# Substitutions in a minibinder against a gastropod DJ-1/PfpI domain-containing protein

The target was a DJ-1/PfpI domain-containing protein from Gastropoda.

Target sequence: MLYPYYRMKEAGLDTVLIGPVAGKQYTGKHGYPVTSEVAIDNISAQDLSALIIPGGWAPDYWRRDPRFLQLVKDIDSQGKPLATICHGAWMLCSAKIIKGRRLTCFTAVKDDVENAGGIYEDKAVVVDKNLISSRVPGDLPDFCRAILAQLQA

Starting binder sequence: SEDEAMAEILREVLENAKKTGMELLEAEKEELDDGERVYTLIFRDKEYGFRLIIVMRVKDGIARERITIRRKGKRVITFDLEMSLDNN

The predicted pose of the binder on its target:
Amino acid sequence: MLYPYYRMKEAGLDTVLIGPVAGKQYTGKHGYPVTSEVAIDNISAQDLSALIIPGGWAPDYWRRDPRFLQLVKDIDSQGKPLATICHGAWMLCSAKIIKGRRLTCFTAVKDDVENAGGIYEDKAVVVDKNLISSRVPGDLPDFCRAILAQLQA
Amino acid sequence: SEDEAMAEILREVLENAKKTGMELLEAEKEELDDGERVYTLIFRDKEYGFRLIIVMRVKDGIARERITIRRKGKRVITFDLEMSLDNN
Repeated sequence: MLYPYYRMKEAGLDTVLIGPVAGKQYTGKHGYPVTSEVAIDNISAQDLSALIIPGGWAPDYWRRDPRFLQLVKDIDSQGKPLATICHGAWMLCSAKIIKGRRLTCFTAVKDDVENAGGIYEDKAVVVDKNLISSRVPGDLPDFCRAILAQLQA
Repeated sequence: SEDEAMAEILREVLENAKKTGMELLEAEKEELDDGERVYTLIFRDKEYGFRLIIVMRVKDGIARERITIRRKGKRVITFDLEMSLDNN
């Protein structure tokens, strides 16, 4: 989970996302570049256009850190797009912001979502105001399109 | 198997892209010297005028995906996913 500084001037909106962490600089001819993470202490929701929470096991570690939970709450309270896919919904449960809201997630997280008061829907993407959610990588086309739709000026 | 898991993921992405009205521009597979396989899918969404680029790097049962959305020739959104292909 990562959001870069948002640049407005002539350059347009620029967003950098980091999933489960392994920042490594590209050094080989065939290597895949890995983007450095922005430190959570240096991130403010006011400087972000949206927050995307990828799946995997990283959300289970991040949900224990109040700083990450506060960023989620701040993005949501500012009405900015908050997007989760797969296990990313764990962060939403720990942030306690989904009671009465519609969302989806990876099947294994359904009980967590419902116990946190969310209304689970089994769809490729669920959009409930600023909350955008998907289940699995196969849903990426729907997920990405929904995010972009909300970021239109 | 790894091949079977990737075939299923690719099929689902392609089906869902079509249902959302995206046009497939490229679908490529490359195998690198160290056994890593790289799958590249590029779609165009005509309605909102963007390209969706999904690069999946697969090695040792782990898929690392980088998803990029480009609009007006500029990168708008980039994020990464990681998943195990053994379905545990």

All structures and effects on binding described here were computed, and none was observed experimentally.

## Round 1

Lys19→Arg and Thr20→Glu, both in the binder's helix, increased predicted affinity. Thr20 had rested against target Asp142. Glu20 kept that contact and formed a salt bridge with target Arg145, which may have outweighed repulsion from Asp142. Position 19 made no persistent contact with either side chain. The pose shifted, and binder Tyr48 gained a backbone hydrogen bond to target Gln152. This variant became the parent.

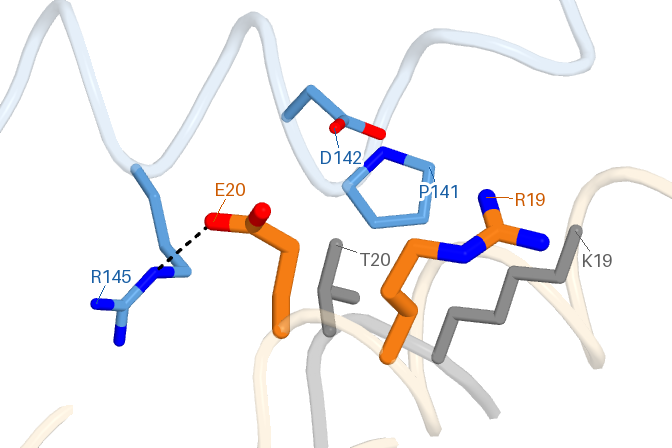
Thr20→Glu and Lys19→Arg near target Pro141, Asp142 and Arg145, with old side chains gray, new ones orange and target residues blue. These views use one predicted model apiece and draw its polar contacts as dashes; the text goes by what most predictions agree on, which may be fewer bonds.

## Round 2

Arg64→Tyr in strand 4 and Asn88→Arg at the C-terminus left predicted affinity essentially unchanged. Position 64 traded target Tyr32 for target His30, while position 88 lost its contact with target Phe106. Neither original contact appeared essential. The parent was retained.

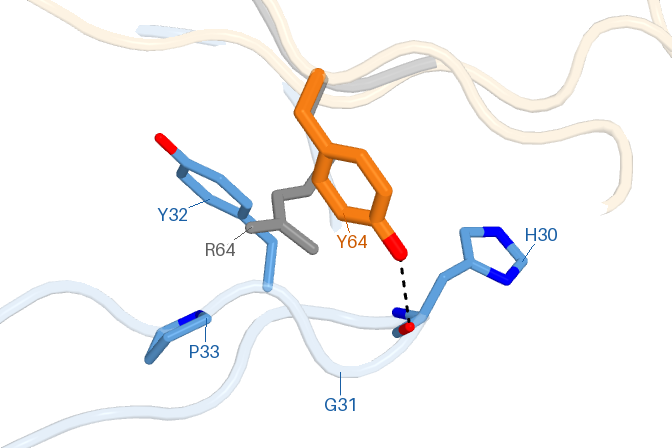
Arg64→Tyr beside target His30, Gly31, Tyr32 and Pro33.

## Round 3

Tyr48→Asn in a loop and Glu82→His in strand 5 were predicted to diminish binding greatly. Tyr48 had covered target Arg145, Ala149 and Gln152, whereas the small, polar Asn only grazed Arg145 and Gln152. Position 82 moved from faint contact with target Gly28 and Gly56 onto target Leu2, and the pose changed. Lost packing at 48 was a plausible cause. Both substitutions were dropped.

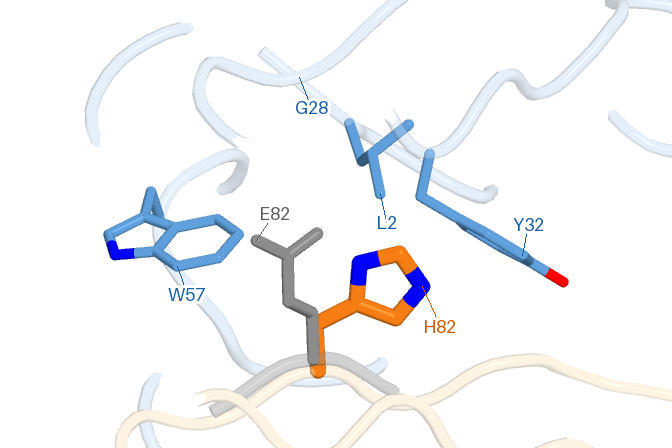
Glu82→His with target Leu2, Gly28, Tyr32 and Trp57.

## Round 4

Predicted affinity decreased with Glu12→Asn (helix), Arg66→Tyr (strand 4) and Thr78→Phe (strand 5). All three positions had been marginal to the interface. In a shifted pose, Asn12 brushed target Gly138, Tyr66 brushed target Tyr26, and Phe78 lay against target Tyr6. These contacts did not explain the decrease, and the parent stood.

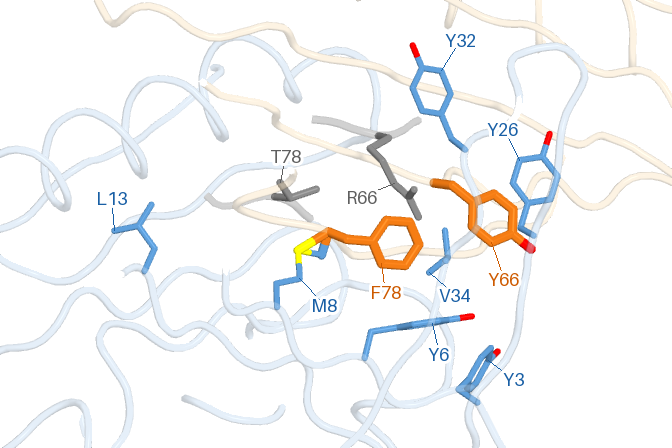
Thr78→Phe and Arg66→Tyr among target residues including Tyr6 and Tyr26.

## Round 5

Ile54→Val (strand 3) with Ile77→Lys (strand 5) was expected to hurt substantially, and no reliable pose emerged. In the parent, Ile54 contacted target Leu140, and Ile77 sat loosely by target Thr15, Ile52 and Leu151. Shortening the first may have loosened the packing, while a charge at the second may have suited its largely nonpolar surroundings poorly. Neither was kept.

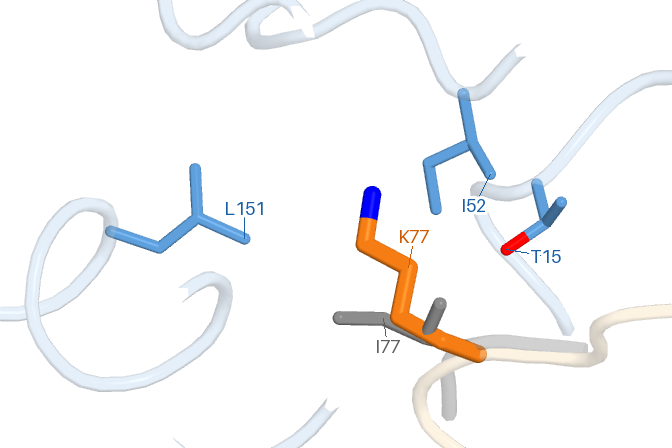
Ile77→Lys, superimposed on the parent's pose, near target Thr15, Ile52 and Leu151.

## Round 6

Ala17→Val (helix), Arg70→Lys (strand 4) and Asn88→Phe (C-terminus) sharply decreased predicted affinity. Val17 still met target Pro141, position 70 stayed clear of the target, and position 88 moved from target Phe106 to Val136 and Pro137. As the pose shifted, binder Tyr48 lost target Ala149 and Gln152, although binder Arg71 gained a hydrogen bond to the latter. Extra bulk at 17 or the new contact at 88 could have displaced the binder. The variant was discarded.

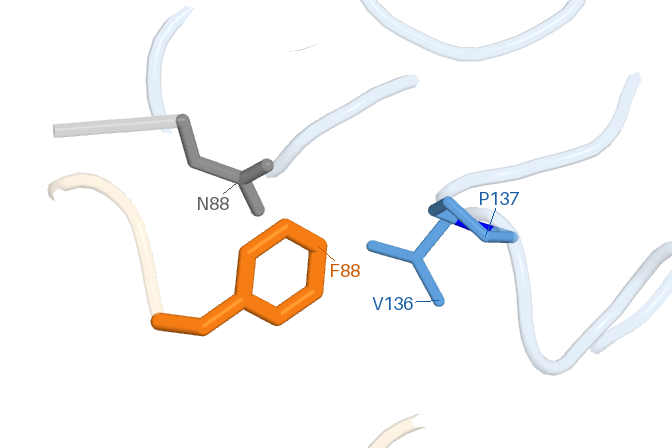
Asn88→Phe by target Val136 and Pro137, with the parent superimposed on the new pose.

## Round 7

Together, Glu47→Gln (loop) and Phe50→Val (strand 3) had little effect on predicted affinity. A hydrogen bond replaced the salt bridge from position 47 to target Arg145. Val50 kept target Leu148 but no longer reached Arg145. Binder Glu20 gained a backbone hydrogen bond to Arg145 and binder Tyr48 reached Leu148, perhaps compensating. The parent was unchanged.

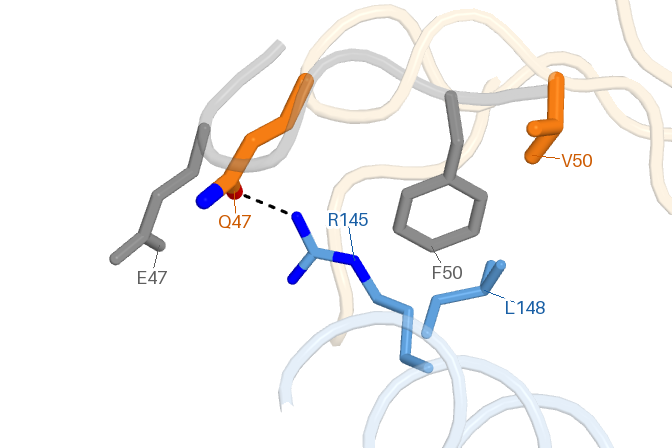
Phe50→Val and Glu47→Gln beside target Arg145 and Leu148.

## Round 8

A large decrease in predicted affinity followed Tyr48→His (loop), Val55→Pro (strand 3) and Arg64→Tyr (strand 4). His48 retained only target Arg145, Tyr64 moved to target Met1 and Leu2, and the altered pose lacked the salt bridge from binder Glu47 to Arg145. Position 55 made no lasting contact, but proline can disrupt a strand. Since Tyr64 had been tolerated in round 2, His48 and Pro55 were the likelier causes. None was adopted.

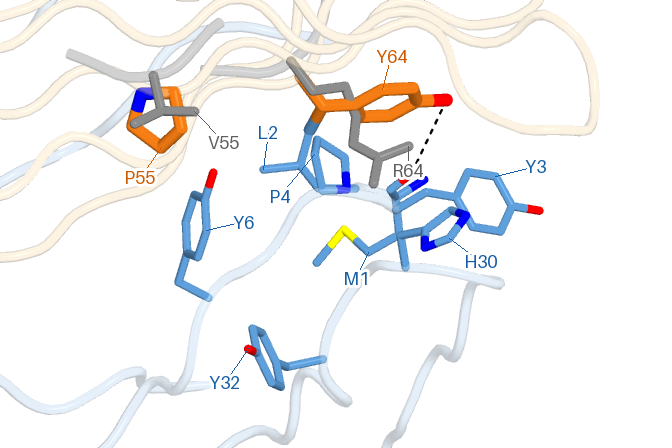
Arg64→Tyr and Val55→Pro with target residues including Met1, Leu2, His30 and Tyr32.

## Round 9

Glu20→Leu (helix) and Leu81→Gln (strand 5) were predicted to diminish binding severely, leaving the binder without a dependable placement. Leucine could not reproduce the salt bridge from Glu20 to target Arg145. Glutamine put a polar amide where Leu81 had nestled against target Pro54, Ile85 and Leu140. Either mismatch could have been responsible, and the parent was kept.

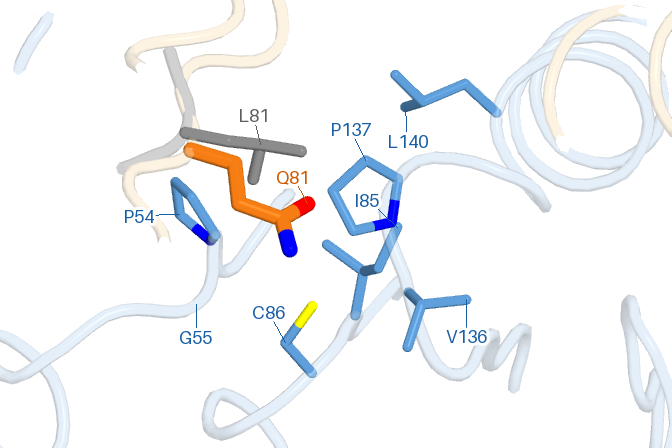
Leu81→Gln, overlaid on the parent's pose, among target residues including Pro54, Ile85 and Leu140.

## Round 10

Asn16→Asp (helix) with Ile77→Glu (strand 5) was expected to hurt badly, and the complex could not be modelled with confidence. Asn16 had hydrogen-bonded to the backbone of target Gly138. Aspartate lacks the amide donor and would bring negative charge near target Asp139 and Asp142. Glu77, like Lys77 earlier, may have been ill suited to target Ile52 and Leu151, though neither was tested alone. The pair was set aside.

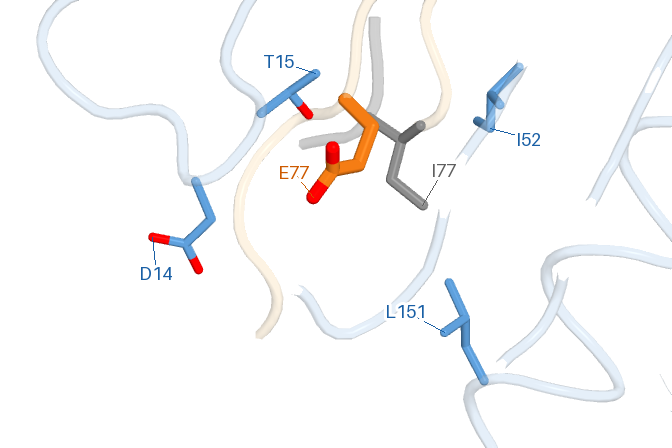
Ile77→Glu, placed on the parent's pose, near target Asp14, Thr15, Ile52 and Leu151.

## Round 11

With Ala17→Met (helix) and Met83→Trp (strand 5), predicted affinity decreased steeply and no credible pose remained. Ala17 had lain against target Pro141, and Met83 against target Pro137. Both replacements were larger, suggesting crowding at one or both prolines. Neither was carried forward.

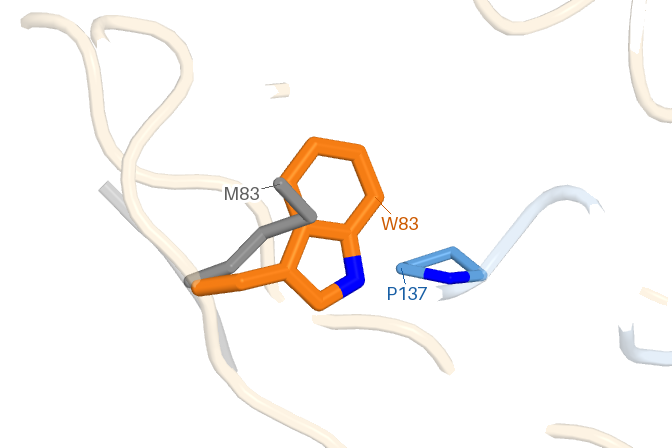
Met83→Trp, overlaid on the parent's pose, next to target Pro137.

## Round 12

Two strand 4 substitutions, Arg66→Phe and Arg71→Leu, were predicted to diminish binding markedly. Position 66, previously without a stable partner, engaged target Tyr26 and Val34. Position 71 gave up target Leu148 and only skimmed target Gln152. The pose moved, separating binder Tyr48 from Gln152 and removing the packing of binder Glu20 on target Arg145. The new aromatic contacts apparently did not offset these losses, and the parent remained.

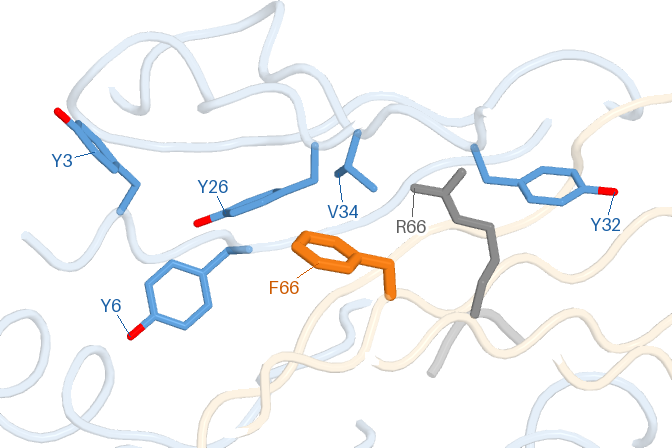
Arg66→Phe among target Tyr3, Tyr6, Tyr26, Tyr32 and Val34.

## Round 13

Glu12→Gln (helix), Arg66→Gln (strand 4) and Val76→Phe (strand 5) were expected to hurt. Position 12 still grazed target Val136 and Gly138, and position 66 still had no steady partner. In a shifted pose, position 76 exchanged light contact with target Leu13, Asp14 and Thr15 for packing against target Glu10. The contacts offered no clear cause. The variant was not retained.

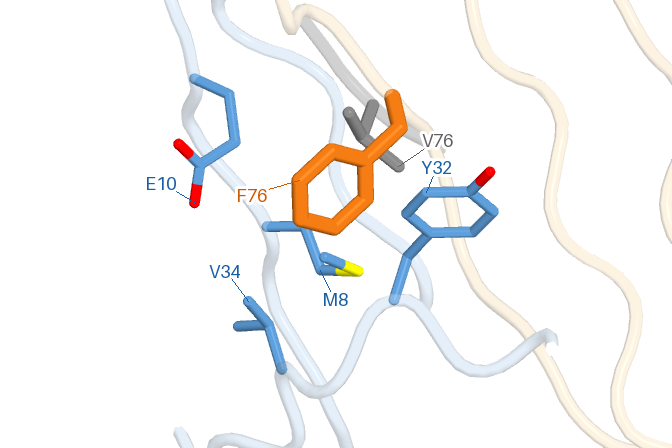
Val76→Phe near target Met8, Glu10, Tyr32 and Val34, with the parent overlaid on the new pose.

## Round 14

Val13→Met (helix), Tyr48→Met (loop) and Leu81→Met (strand 5) were predicted to boost binding. Met13 preserved the contacts with target Gly138 and Pro141. Met48 kept target Arg145 and Ala149, exchanging Gln152 for Leu148. Met81 kept target Ile85 and Leu140, exchanging Pro54 for Pro137. Binder Asn16 also gained a hydrogen bond to target Asp139.

Flexible, nonpolar methionine may have fitted these surfaces better, although no single substitution could be credited. Read with rounds 3 and 8, the result suggested that position 48 needed nonpolar reach more than a ring. This variant became the parent.

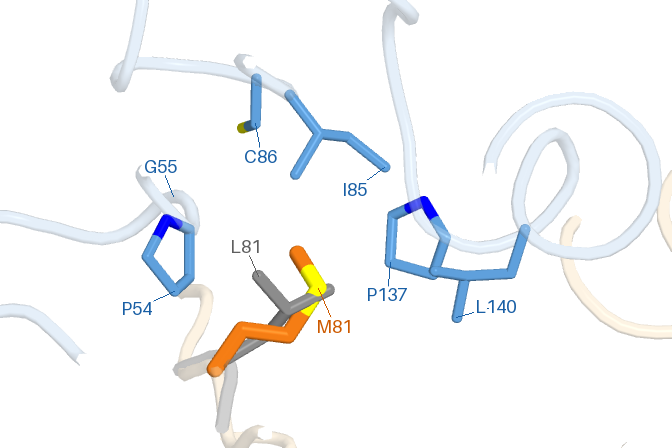
Leu81→Met among target residues including Pro54, Ile85, Pro137 and Leu140.

## Round 15

Predicted affinity held about level with Met22→Gln (loop), Gly49→Lys (strand 3) and Thr78→Met (strand 5). Gln22 lost target Arg145 but stayed on target Pro141 and hydrogen-bonded to its backbone. Position 49 remained out of contact. Position 78 lost a backbone hydrogen bond to target Thr15, now only brushing it and target Tyr6. Gains and losses may have balanced, and the parent was kept.

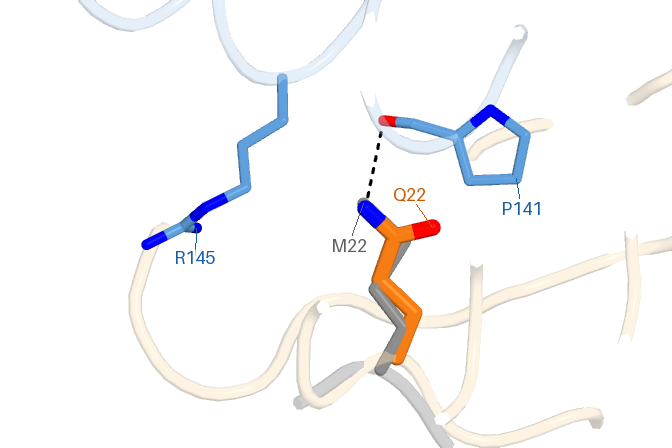
Met22→Gln beside target Pro141 and Arg145.

## Round 16

Ile67→Val (strand 4) and Asp86→Asn (C-terminal loop) were expected to be roughly neutral. Valine, one carbon smaller, still reached target Leu140, and position 86 had no regular contact before or after. The parent was not replaced.

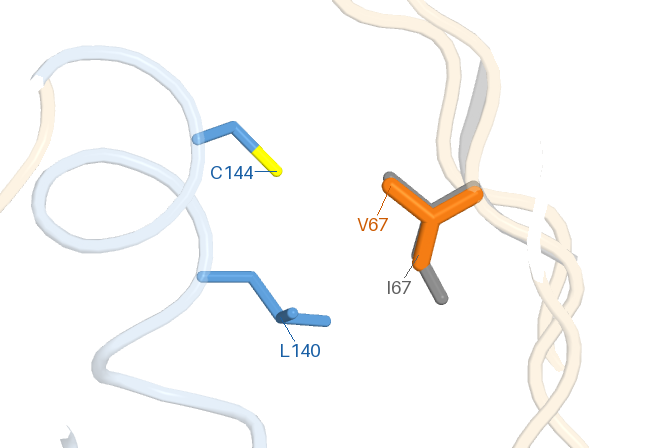
Ile67→Val near target Leu140 and Cys144.

## Round 17

Ile9→Phe (helix), Leu52→Phe (strand 3) and Glu82→Ile (strand 5) greatly decreased predicted affinity. Position 9 stayed peripheral, near target Pro137. Phe52 added target Leu140 to its contacts with Pro141 and Cys144, possibly crowding that patch. Ile82 met target Leu2, as His82 had, and lost the main-chain hydrogen bond to target Gly56. Binder Glu20 also ceased to pack against target Arg145. These substitutions were discarded.

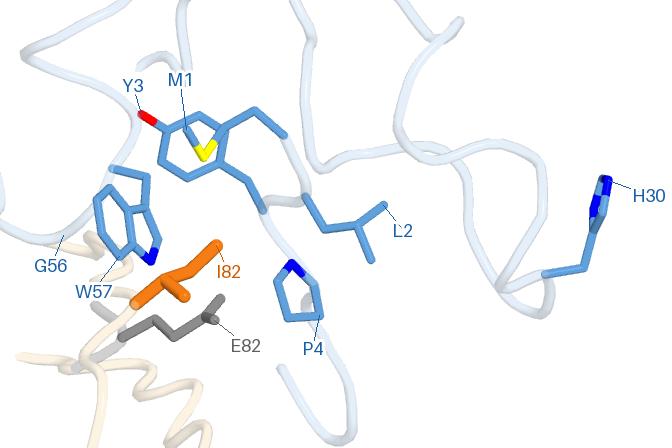
Glu82→Ile among target residues including Leu2, His30, Gly56 and Trp57.

## Resulting design

The best design came from round 14 and carried Val13→Met, Lys19→Arg, Thr20→Glu, Tyr48→Met and Leu81→Met. Its predicted affinity was far higher than that of the starting binder. Its interface was modelled confidently and included a salt bridge from binder Arg19 to target Asp142.

Final binder sequence: SEDEAMAEILREMLENAKREGMELLEAEKEELDDGERVYTLIFRDKEMGFRLIIVMRVKDGIARERITIRRKGKRVITFDMEMSLDNN

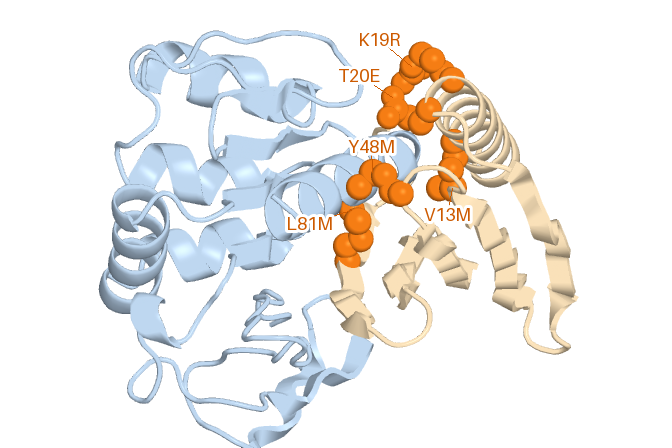
The whole final complex, with the target pale blue, the binder pale orange and side chains differing from the start as orange spheres.

## What the predictions favored

The predictions favored nonpolar coverage of the target helix from Pro137 to Ala149. Binder Met13 and the small Ala17 met target Pro141. Binder Leu52, Ile54, Ile67, Ile69, Phe79, Met81 and Met83 covered the patch around target Pro137, Leu140 and Cys144, while binder Met48 reached target Leu148 and Ala149. Valine was tolerated at binder positions 50 and 67.

Complementary polar groups bordered this core. Binder Glu20, Asp45 and Glu47 paired with target Arg145, though Gln47 was tolerated. Binder Arg19 paired with target Asp142, and the amide of binder Asn16 bonded to target Gly138 and Asp139. Binder residues 78 and 82 added backbone hydrogen bonds to target Thr15 and Gly56.

The predictions disfavored variants with shorter polar residues at binder position 48, charge at 16 or 77, glutamine at 81, extra bulk at 17, 52 or 83, or replacements for Glu82. New aromatic residues at 66, 76 or 78 accompanied shifted poses and lower predicted affinity. Because substitutions were always tested in groups, each of these preferences remained an inference.